# Recognition of a UPF0102 protein by a helical minibinder

The target is the UPF0102 protein CME01_10420 from Alphaproteobacteria.

Target sequence: MKPWQGQVNNFVGQGGEAAAGRFLQQQGYEIVETNWTCKIGEIDLIARQNRLIIFVEVKTSKTIASALQMIGQAQQRRITNAAQIWIRENAFGPSYLFRFDAILVGSDQKLQHIQGAWTA

Starting binder sequence: SDEAARRLEELYRTEKNLFKFGEKALMIFFELAEGNERLQRSGKKILLDLFAAQVGDPEAAERIFRRFLELVRRAERARAAREQ

The two are predicted to dock like this:
Amino acid sequence: MKPWQGQVNNFVGQGGEAAAGRFLQQQGYEIVETNWTCKIGEIDLIARQNRLIIFVEVKTSKTIASALQMIGQAQQRRITNAAQIWIRENAFGPSYLFRFDAILVGSDQKLQHIQGAWTA
Amino acid sequence: SDEAARRLEELYRTEKNLFKFGEKALMIFFELAEGNERLQRSGKKILLDLFAAQVGDPEAAERIFRRFLELVRRAERARAAREQ
């Protein structure tokens, strides 16, 4: 195996996350975290628009597919639990709202933003 | 030689799946720039920028791809010089 093979293996996921981040910025979000990790999970993107904080899972496919079927309940729970840790670390006031989103990045470079893809 | 750049331009124009294009382009470029991690990182960054630009900015995506081809041509020239 070439020493750089791991970078190739991860590239499509990284590309999808870059596209999703750009899309959110164009929609008026500020990207607060990328690939945020804690002991119990990881979050692909955390973004803010005014008093709304969104926790975003990004799914990429070499074929066109709906990604909601690809985010299992176990992953949803891990992301939700990680988000609670992140929220606690940032001390938000009571006017803040939190939402869990998914962004599906298709092979045709189109994105599908599913707002409120699951609830805590 | 201009062969890698020509191959990559043909691939970009014919492969409509950007993810397949990007994966293949990265493999071709990393082989070309083998042993030069700084150059490999530069090529990877340009390709990631291309993915980001595809979202609503096709003119930027075209400019970014042209920057990638320029980097490929520089890598080709550098490799040819070392092999002489």

All structures and binding changes here come from a computational model's assessment of predicted interfaces, not from measurement.

## 1. N17K, K44F and Q54H

In the starting binder, the first reference, loop residue N17 grazes target S107. On helix 3, K44 lies against target F11 and hydrogen-bonds to target Q14, while Q54 touches target Q109. The variant is flagged as probably looser than the reference in predicted binding, and is set aside.

K17 meets target S107 and F44 meets target Q7, F11 and Q14, but H54 has no steady partner and binder A52 loses target R22. A phenyl ring cannot replace lysine's hydrogen bond, which may be part of the cost.

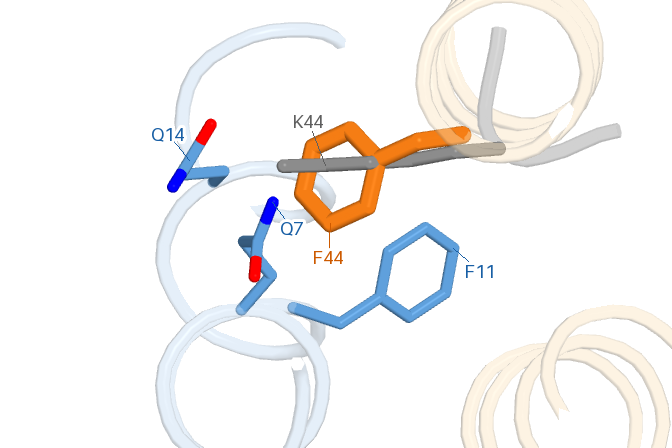
K44F beside target Q7, F11 and Q14, with the old side chain gray, the new one orange and target residues blue. Only one of the repeated predictions is pictured each time, with dashes for its possible hydrogen bonds; the discussion ignores those that don't recur across predictions.

## 2. F19L, L26A and L48A

Binder F19, on helix 2, sits among target V12, T60, V105, G106 and S107. L26 on helix 2 and L48 on helix 3 both touch target F11. Relative to the reference, these swaps are predicted to strongly disfavor complex formation.

No reliable bound arrangement emerges. All three side chains shrink, so lost nonpolar surface is a likely cause, though their shares cannot be separated.

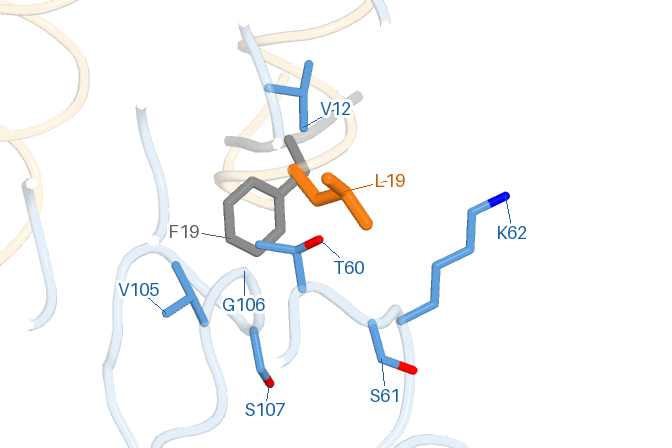
F19L among target V12, T60, V105, G106 and S107.

## 3. E23Y and L48N

Binder E23, on helix 2, rests on target V12, and L48 on target F11 and Q14. The prediction makes this pair a heavy loser for binding.

The binder cannot be placed with confidence. Polar asparagine is probably a poor neighbor for the target's F11 ring, and the bulky tyrosine may add a penalty of its own.

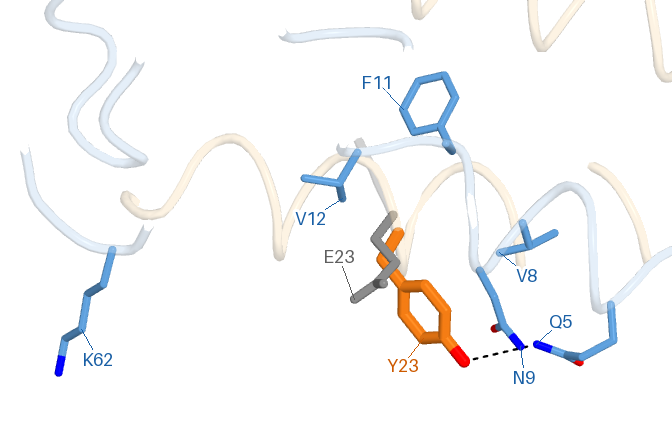
E23Y near target V8, F11, V12 and K62.

## 4. L18P, L26E and Q54A

Binder L18, at the start of helix 2, shares target Q109 with Q54, while L26 covers target V8 and F11. Introducing these swaps is expected to lower binding sharply.

The new contacts are uncertain. Glutamate would bring charge into a nonpolar patch, and proline removes a backbone hydrogen-bond donor, so either could be responsible.

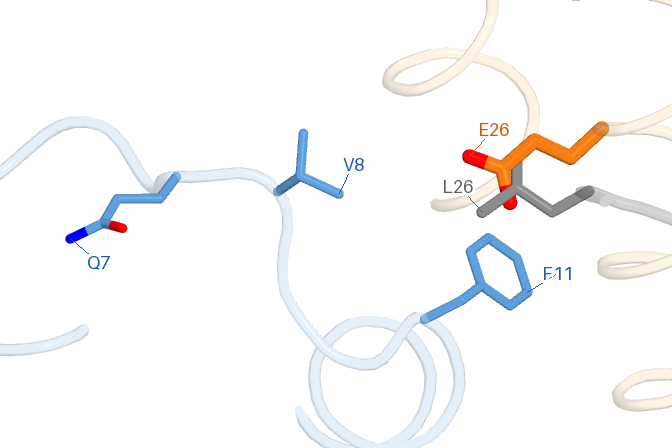
L26E beside target Q7, V8 and F11.

## 5. M27Q and Q54S

Binder M27, on helix 2, touches target V8, and Q54 touches target Q109. The model flags this variant as probably tighter, and it becomes the reference.

Q27 now lies against target W4, while S54 keeps the contact with target Q109. Elsewhere, binder E34 gains packing and a hydrogen bond with target W4, and binder K44 gains a hydrogen bond to target Q7. These indirect gains may explain the improvement, but neither swap can be credited alone.

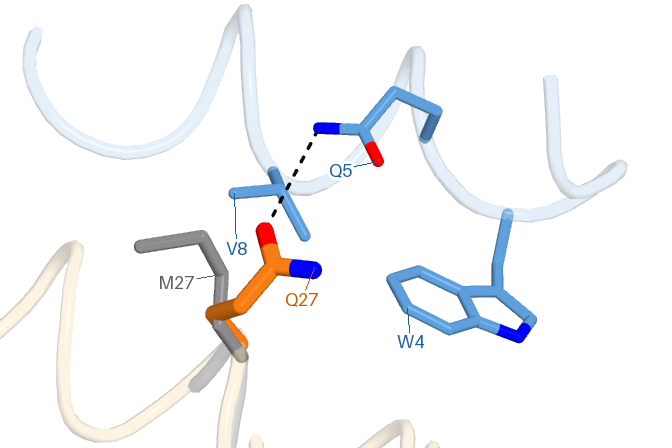
M27Q with target W4, Q5 and V8.

## 6. F19L and Q27D

Binder F19 contacts target V12, G16, T60 and V105 through S107, and Q27 leans on target W4. Relative to the reference, the pair seems to weigh heavily against complex formation in the model.

No dependable pose results. Leucine may underfill the phenylalanine site, and the short, charged aspartate may be a poor partner for the target's tryptophan.

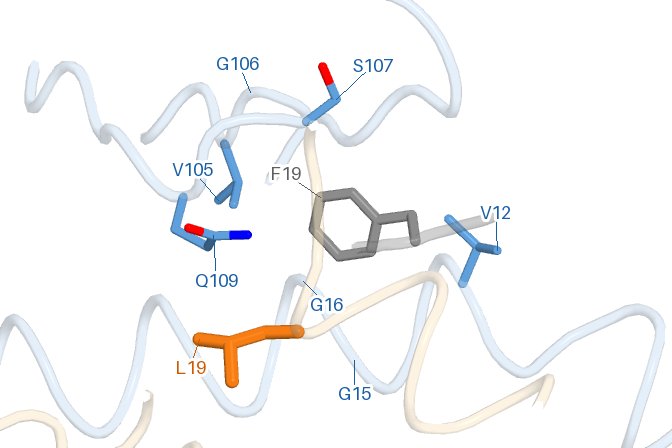
F19L, with the variant overlaid on the earlier design's pose, near target V12, G16, V105, G106 and S107.

## 7. G22F, E23K and Q27M

On binder helix 2, G22 scarcely reaches target F11, E23 touches target V12 and forms a salt bridge with target K62, and Q27 meets target W4. This set is a predicted winner for binding, and all three swaps pass into the reference.

F22 lies against target F11, K23 against target V8 and V12, and the restored M27 against target W4 and V8. Binder F51 gains target V12 and G16, although some contacts lapse, including that of binder F19 with target V105. Broader nonpolar coverage of the target helix plausibly outweighs the lost salt bridge.

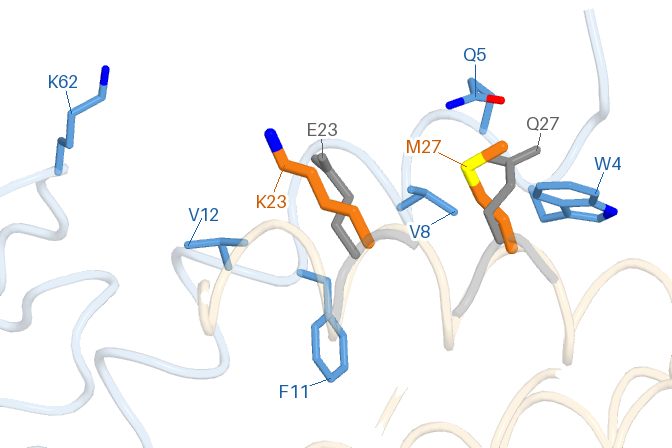
E23K and Q27M alongside target W4, V8, V12 and K62.

## 8. L18T and F51Q

Binder L18 touches target S107 and Q109, with a hydrogen bond between its backbone and that of S107. F51, on helix 3, covers target V12, G15 and G16. Introducing both swaps is predicted to lower binding greatly.

The model settles on no trustworthy complex. Glycines leave a flat stretch of helix that suits an aromatic ring, and polar glutamine probably covers it poorly. The threonine's part is unresolved.

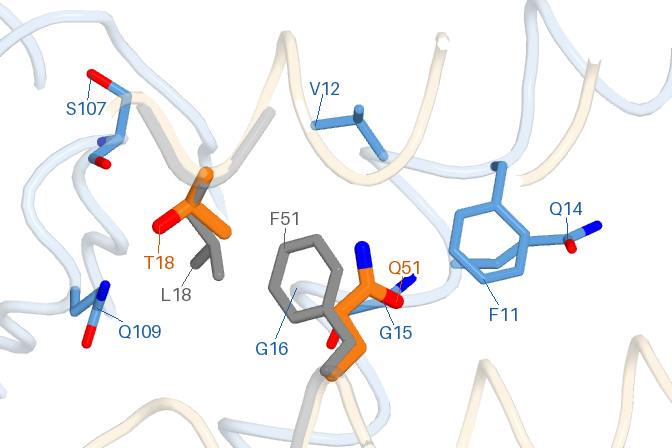
F51Q and L18T, with the variant overlaid on the earlier design's pose, near target V12, G15, G16, S107 and Q109.

## 9. F19M, L48N and A52I

Binder F19 contacts target V12, T60, S61, G106 and S107. On helix 3, L48 meets target F11 and Q14, and A52 meets target A18, A19 and R22. The variant is flagged as probably far looser than the reference in modelled binding.

Its placement is uncertain. A lost ring, a polar group beside target F11 and crowding by the branched isoleucine are all plausible causes.

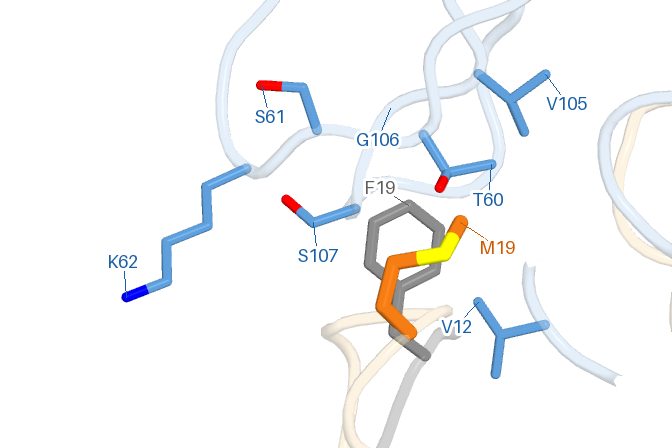
F19M among target V12, T60, S61, G106 and S107.

## 10. N17G and K44D

Binder N17 hydrogen-bonds to target S107, while K44 hydrogen-bonds to target Q7 and Q14 and lies along target F11. Relative to the reference, the swaps are computed to strongly disfavor complex formation.

G17 only brushes target S107, and D44 only brushes target F11. Other losses include the salt bridge from binder E34 to target K2. Aspartate likely lacks the reach and the donor group that let lysine link two glutamines, and glycine may loosen the loop.

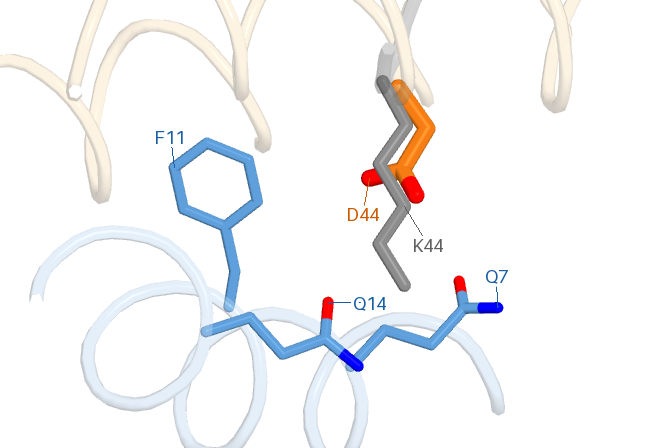
K44D beside target Q7, F11 and Q14.

## 11. N17S and A52W

Binder N17 has its hydrogen bond to target S107, and A52 nestles against target A18, A19 and R22. The pair rates as a loser for predicted binding by a wide margin.

No credible pose is obtained. Tryptophan is probably too large for a space occupied by a methyl group, although serine may also contribute.

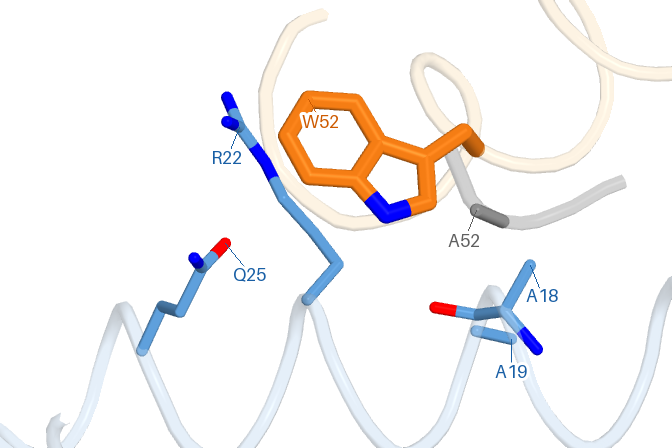
A52W against target A18, A19, R22 and Q25.

## 12. F19W and F22Y

Binder F19 occupies the site lined by target V12, T60, S61, G106 and S107, and F22 rests on target F11. Introducing these larger aromatic residues is expected to lower binding steeply.

W19 gains target K62 but loses target G106, while Y22 keeps target F11. The contacts change too little to explain so large a drop, though the indole may fit its site awkwardly.

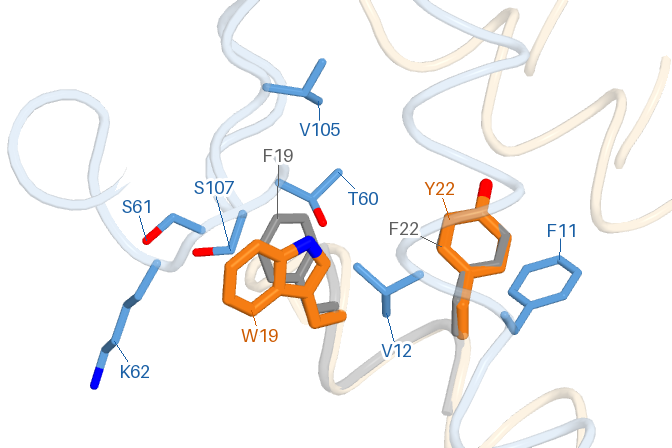
F19W and F22Y with target F11, V12, T60, S61, K62 and S107.

## 13. N17Q and F30K

Binder N17 hydrogen-bonds to target S107, and F30, on helix 2, lies against target W4 and Q7. The prediction flags the variant as probably much looser than the reference.

The bound geometry is unresolved. Replacing a ring with a flexible, charged chain may spoil the packing on target W4, but the effect of glutamine is not separately known.

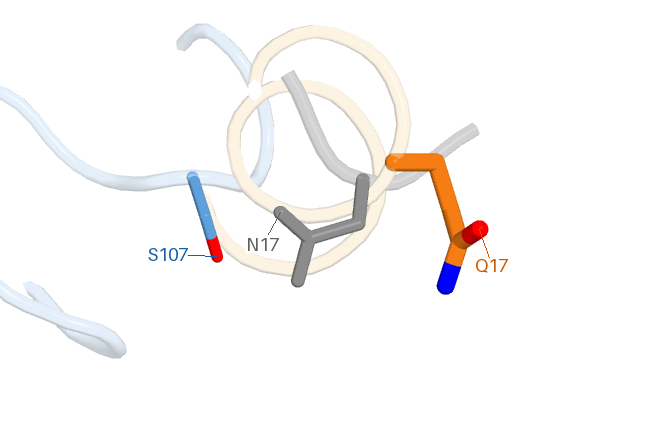
N17Q, with the variant overlaid on the earlier design's pose, beside target S107.

## 14. F51L and A52R

Binder F51 covers target V12, G15 and G16, and its neighbor A52 meets target A18, A19 and R22. Relative to the reference, the swaps appear to make the modelled complex far less favorable.

There is no secure pose to inspect. Leucine offers the glycines less flat surface, and arginine would put bulk and like charge near target R22, so both may hurt.

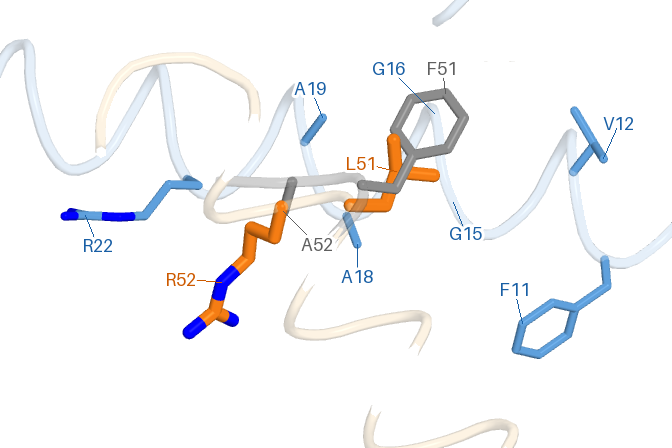
F51L and A52R along target V12, G15, G16, A18, A19 and R22.

## 15. A4G and L48G

Binder A4, on helix 1, makes no lasting target contact, whereas L48 touches target F11 and Q14. This pair counts as a loser for predicted binding.

G4 likewise has no partner, G48 hardly reaches target F11, and binder K44 loses its hydrogen bond to target Q14. Lost leucine packing is a likely reason, and either glycine could also destabilize its helix.

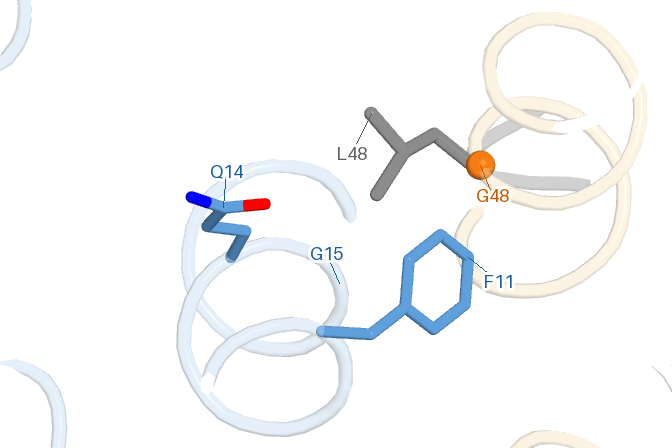
L48G beside target F11, Q14 and G15.

## 16. F22Y and F30M

Binder F22 touches target F11, and F30 touches target W4 and Q7. Introducing the pair is predicted to leave binding about intact, and the reference is kept.

Y22 retains target F11 and M30 retains target W4, while binder K44 loses its hydrogen bond to target Q7. Preserved packing on both target rings probably explains the tolerance. It also suggests that F19W was the costlier swap in variant 12.

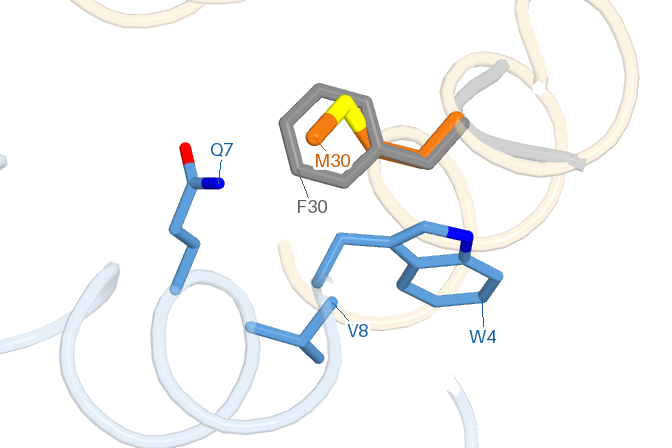
F30M with target W4, Q7 and V8.

## 17. N17D and L18S

Binder N17 hydrogen-bonds to target S107, while L18 touches target S107 and Q109 and bonds to the former backbone to backbone. The model flags this variant as probably tighter, making it the new reference.

D17 only skims target S107. S18 keeps the backbone bond and the contact with target Q109, and adds a side-chain hydrogen bond to the backbone of target S107. Binder V55 also gains target Q109. A small hydroxyl may suit this loop better than leucine does, though the two swaps are not tested apart.

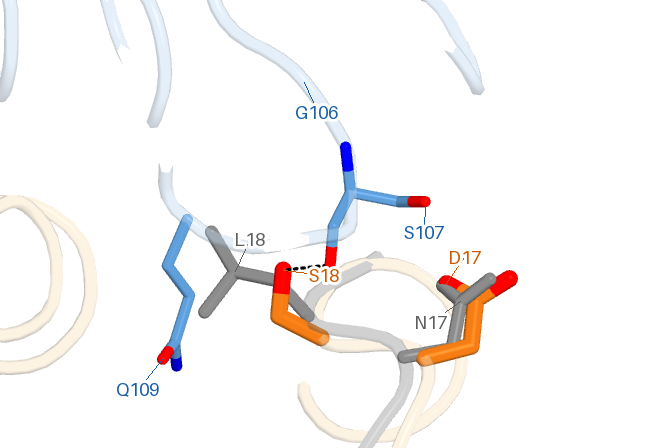
L18S and N17D beside target G106, S107 and Q109.

## 18. A52L and A53R

Binder A52 fits against target A18, A19 and R22, and A53 just grazes target R22. Relative to the reference, the swaps are predicted to disfavor complex formation severely.

L52 keeps the same neighbors and R53 finds no steady partner, but the binder shifts, and its S18 loses both hydrogen bonds to target S107 and its contact with target Q109. Extra bulk at position 52 may lever the binder away from that loop.

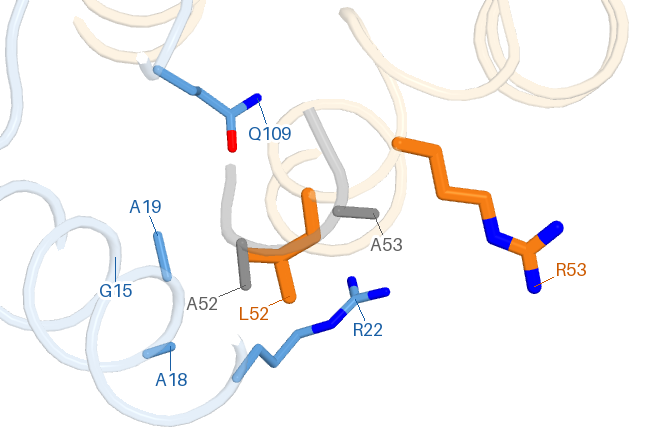
A52L and A53R near target A18, A19, R22 and Q109.

## 19. F19L and M27R

Binder F19 contacts target V12, T60, S61, G106 and S107, and M27 spans target W4 and V8. The pair comes out as a heavy loser for computed binding and is not kept.

L19 loses target G106 and R27 loses target W4. Binder K44 also gives up its bond to target Q7, and binder F51 its contact with target V12. Poorer packing at both swapped positions is the likely cause.

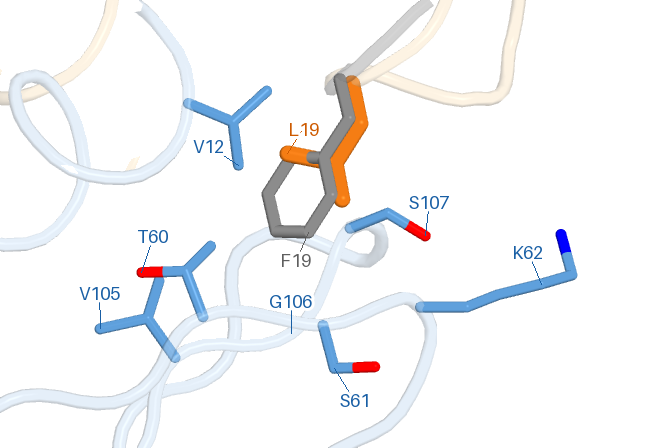
F19L among target V12, T60, S61, G106 and S107.

## The resulting design

Variant 17 is the overall best, with a confidently modelled interface and predicted binding far better than at the start. It carries N17D, L18S, G22F, E23K and Q54S, position 27 having returned to methionine.

Final binder sequence: SDEAARRLEELYRTEKDSFKFFKKALMIFFELAEGNERLQRSGKKILLDLFAASVGDPEAAERIFRRFLELVRRAERARAAREQ

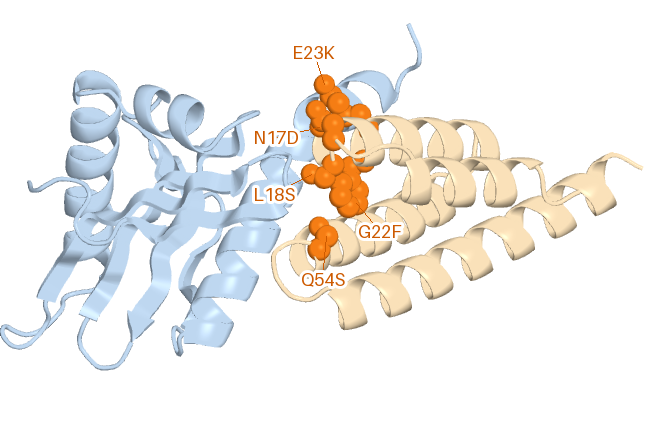
The whole final complex, with the target pale blue, the binder pale orange and side chains that differ from the start as orange spheres.

## What the target asks of a binder

The predictions favor broad nonpolar coverage of the target helix by binder helices 2 and 3. Because every variant combines swaps, preferences at single positions remain inferences.

Phenylalanine appears best at binder position 19, between target V12, T60 and G106, and at position 51, over target G15 and G16. Binder F22, L26, L47 and L48 surround target F11, while binder M27 and F30 cover target W4 and V8. Tyrosine at 22 and methionine at 30 seem tolerated together.

The favored polar contacts are a lysine at binder position 44, reaching target Q7 and Q14, and a serine at 18, bonding to the backbone of target S107. Binder K23 and S54 contribute packing, against target V8 and V12 and against target Q109 respectively.

The predictions argue against replacing binder F19, F51 or K44, shortening L26 or L48 or making them polar, and placing charge at 27 or 30. They also favor keeping alanine at binder position 52, since every variant with a larger side chain there is predicted to bind far more weakly.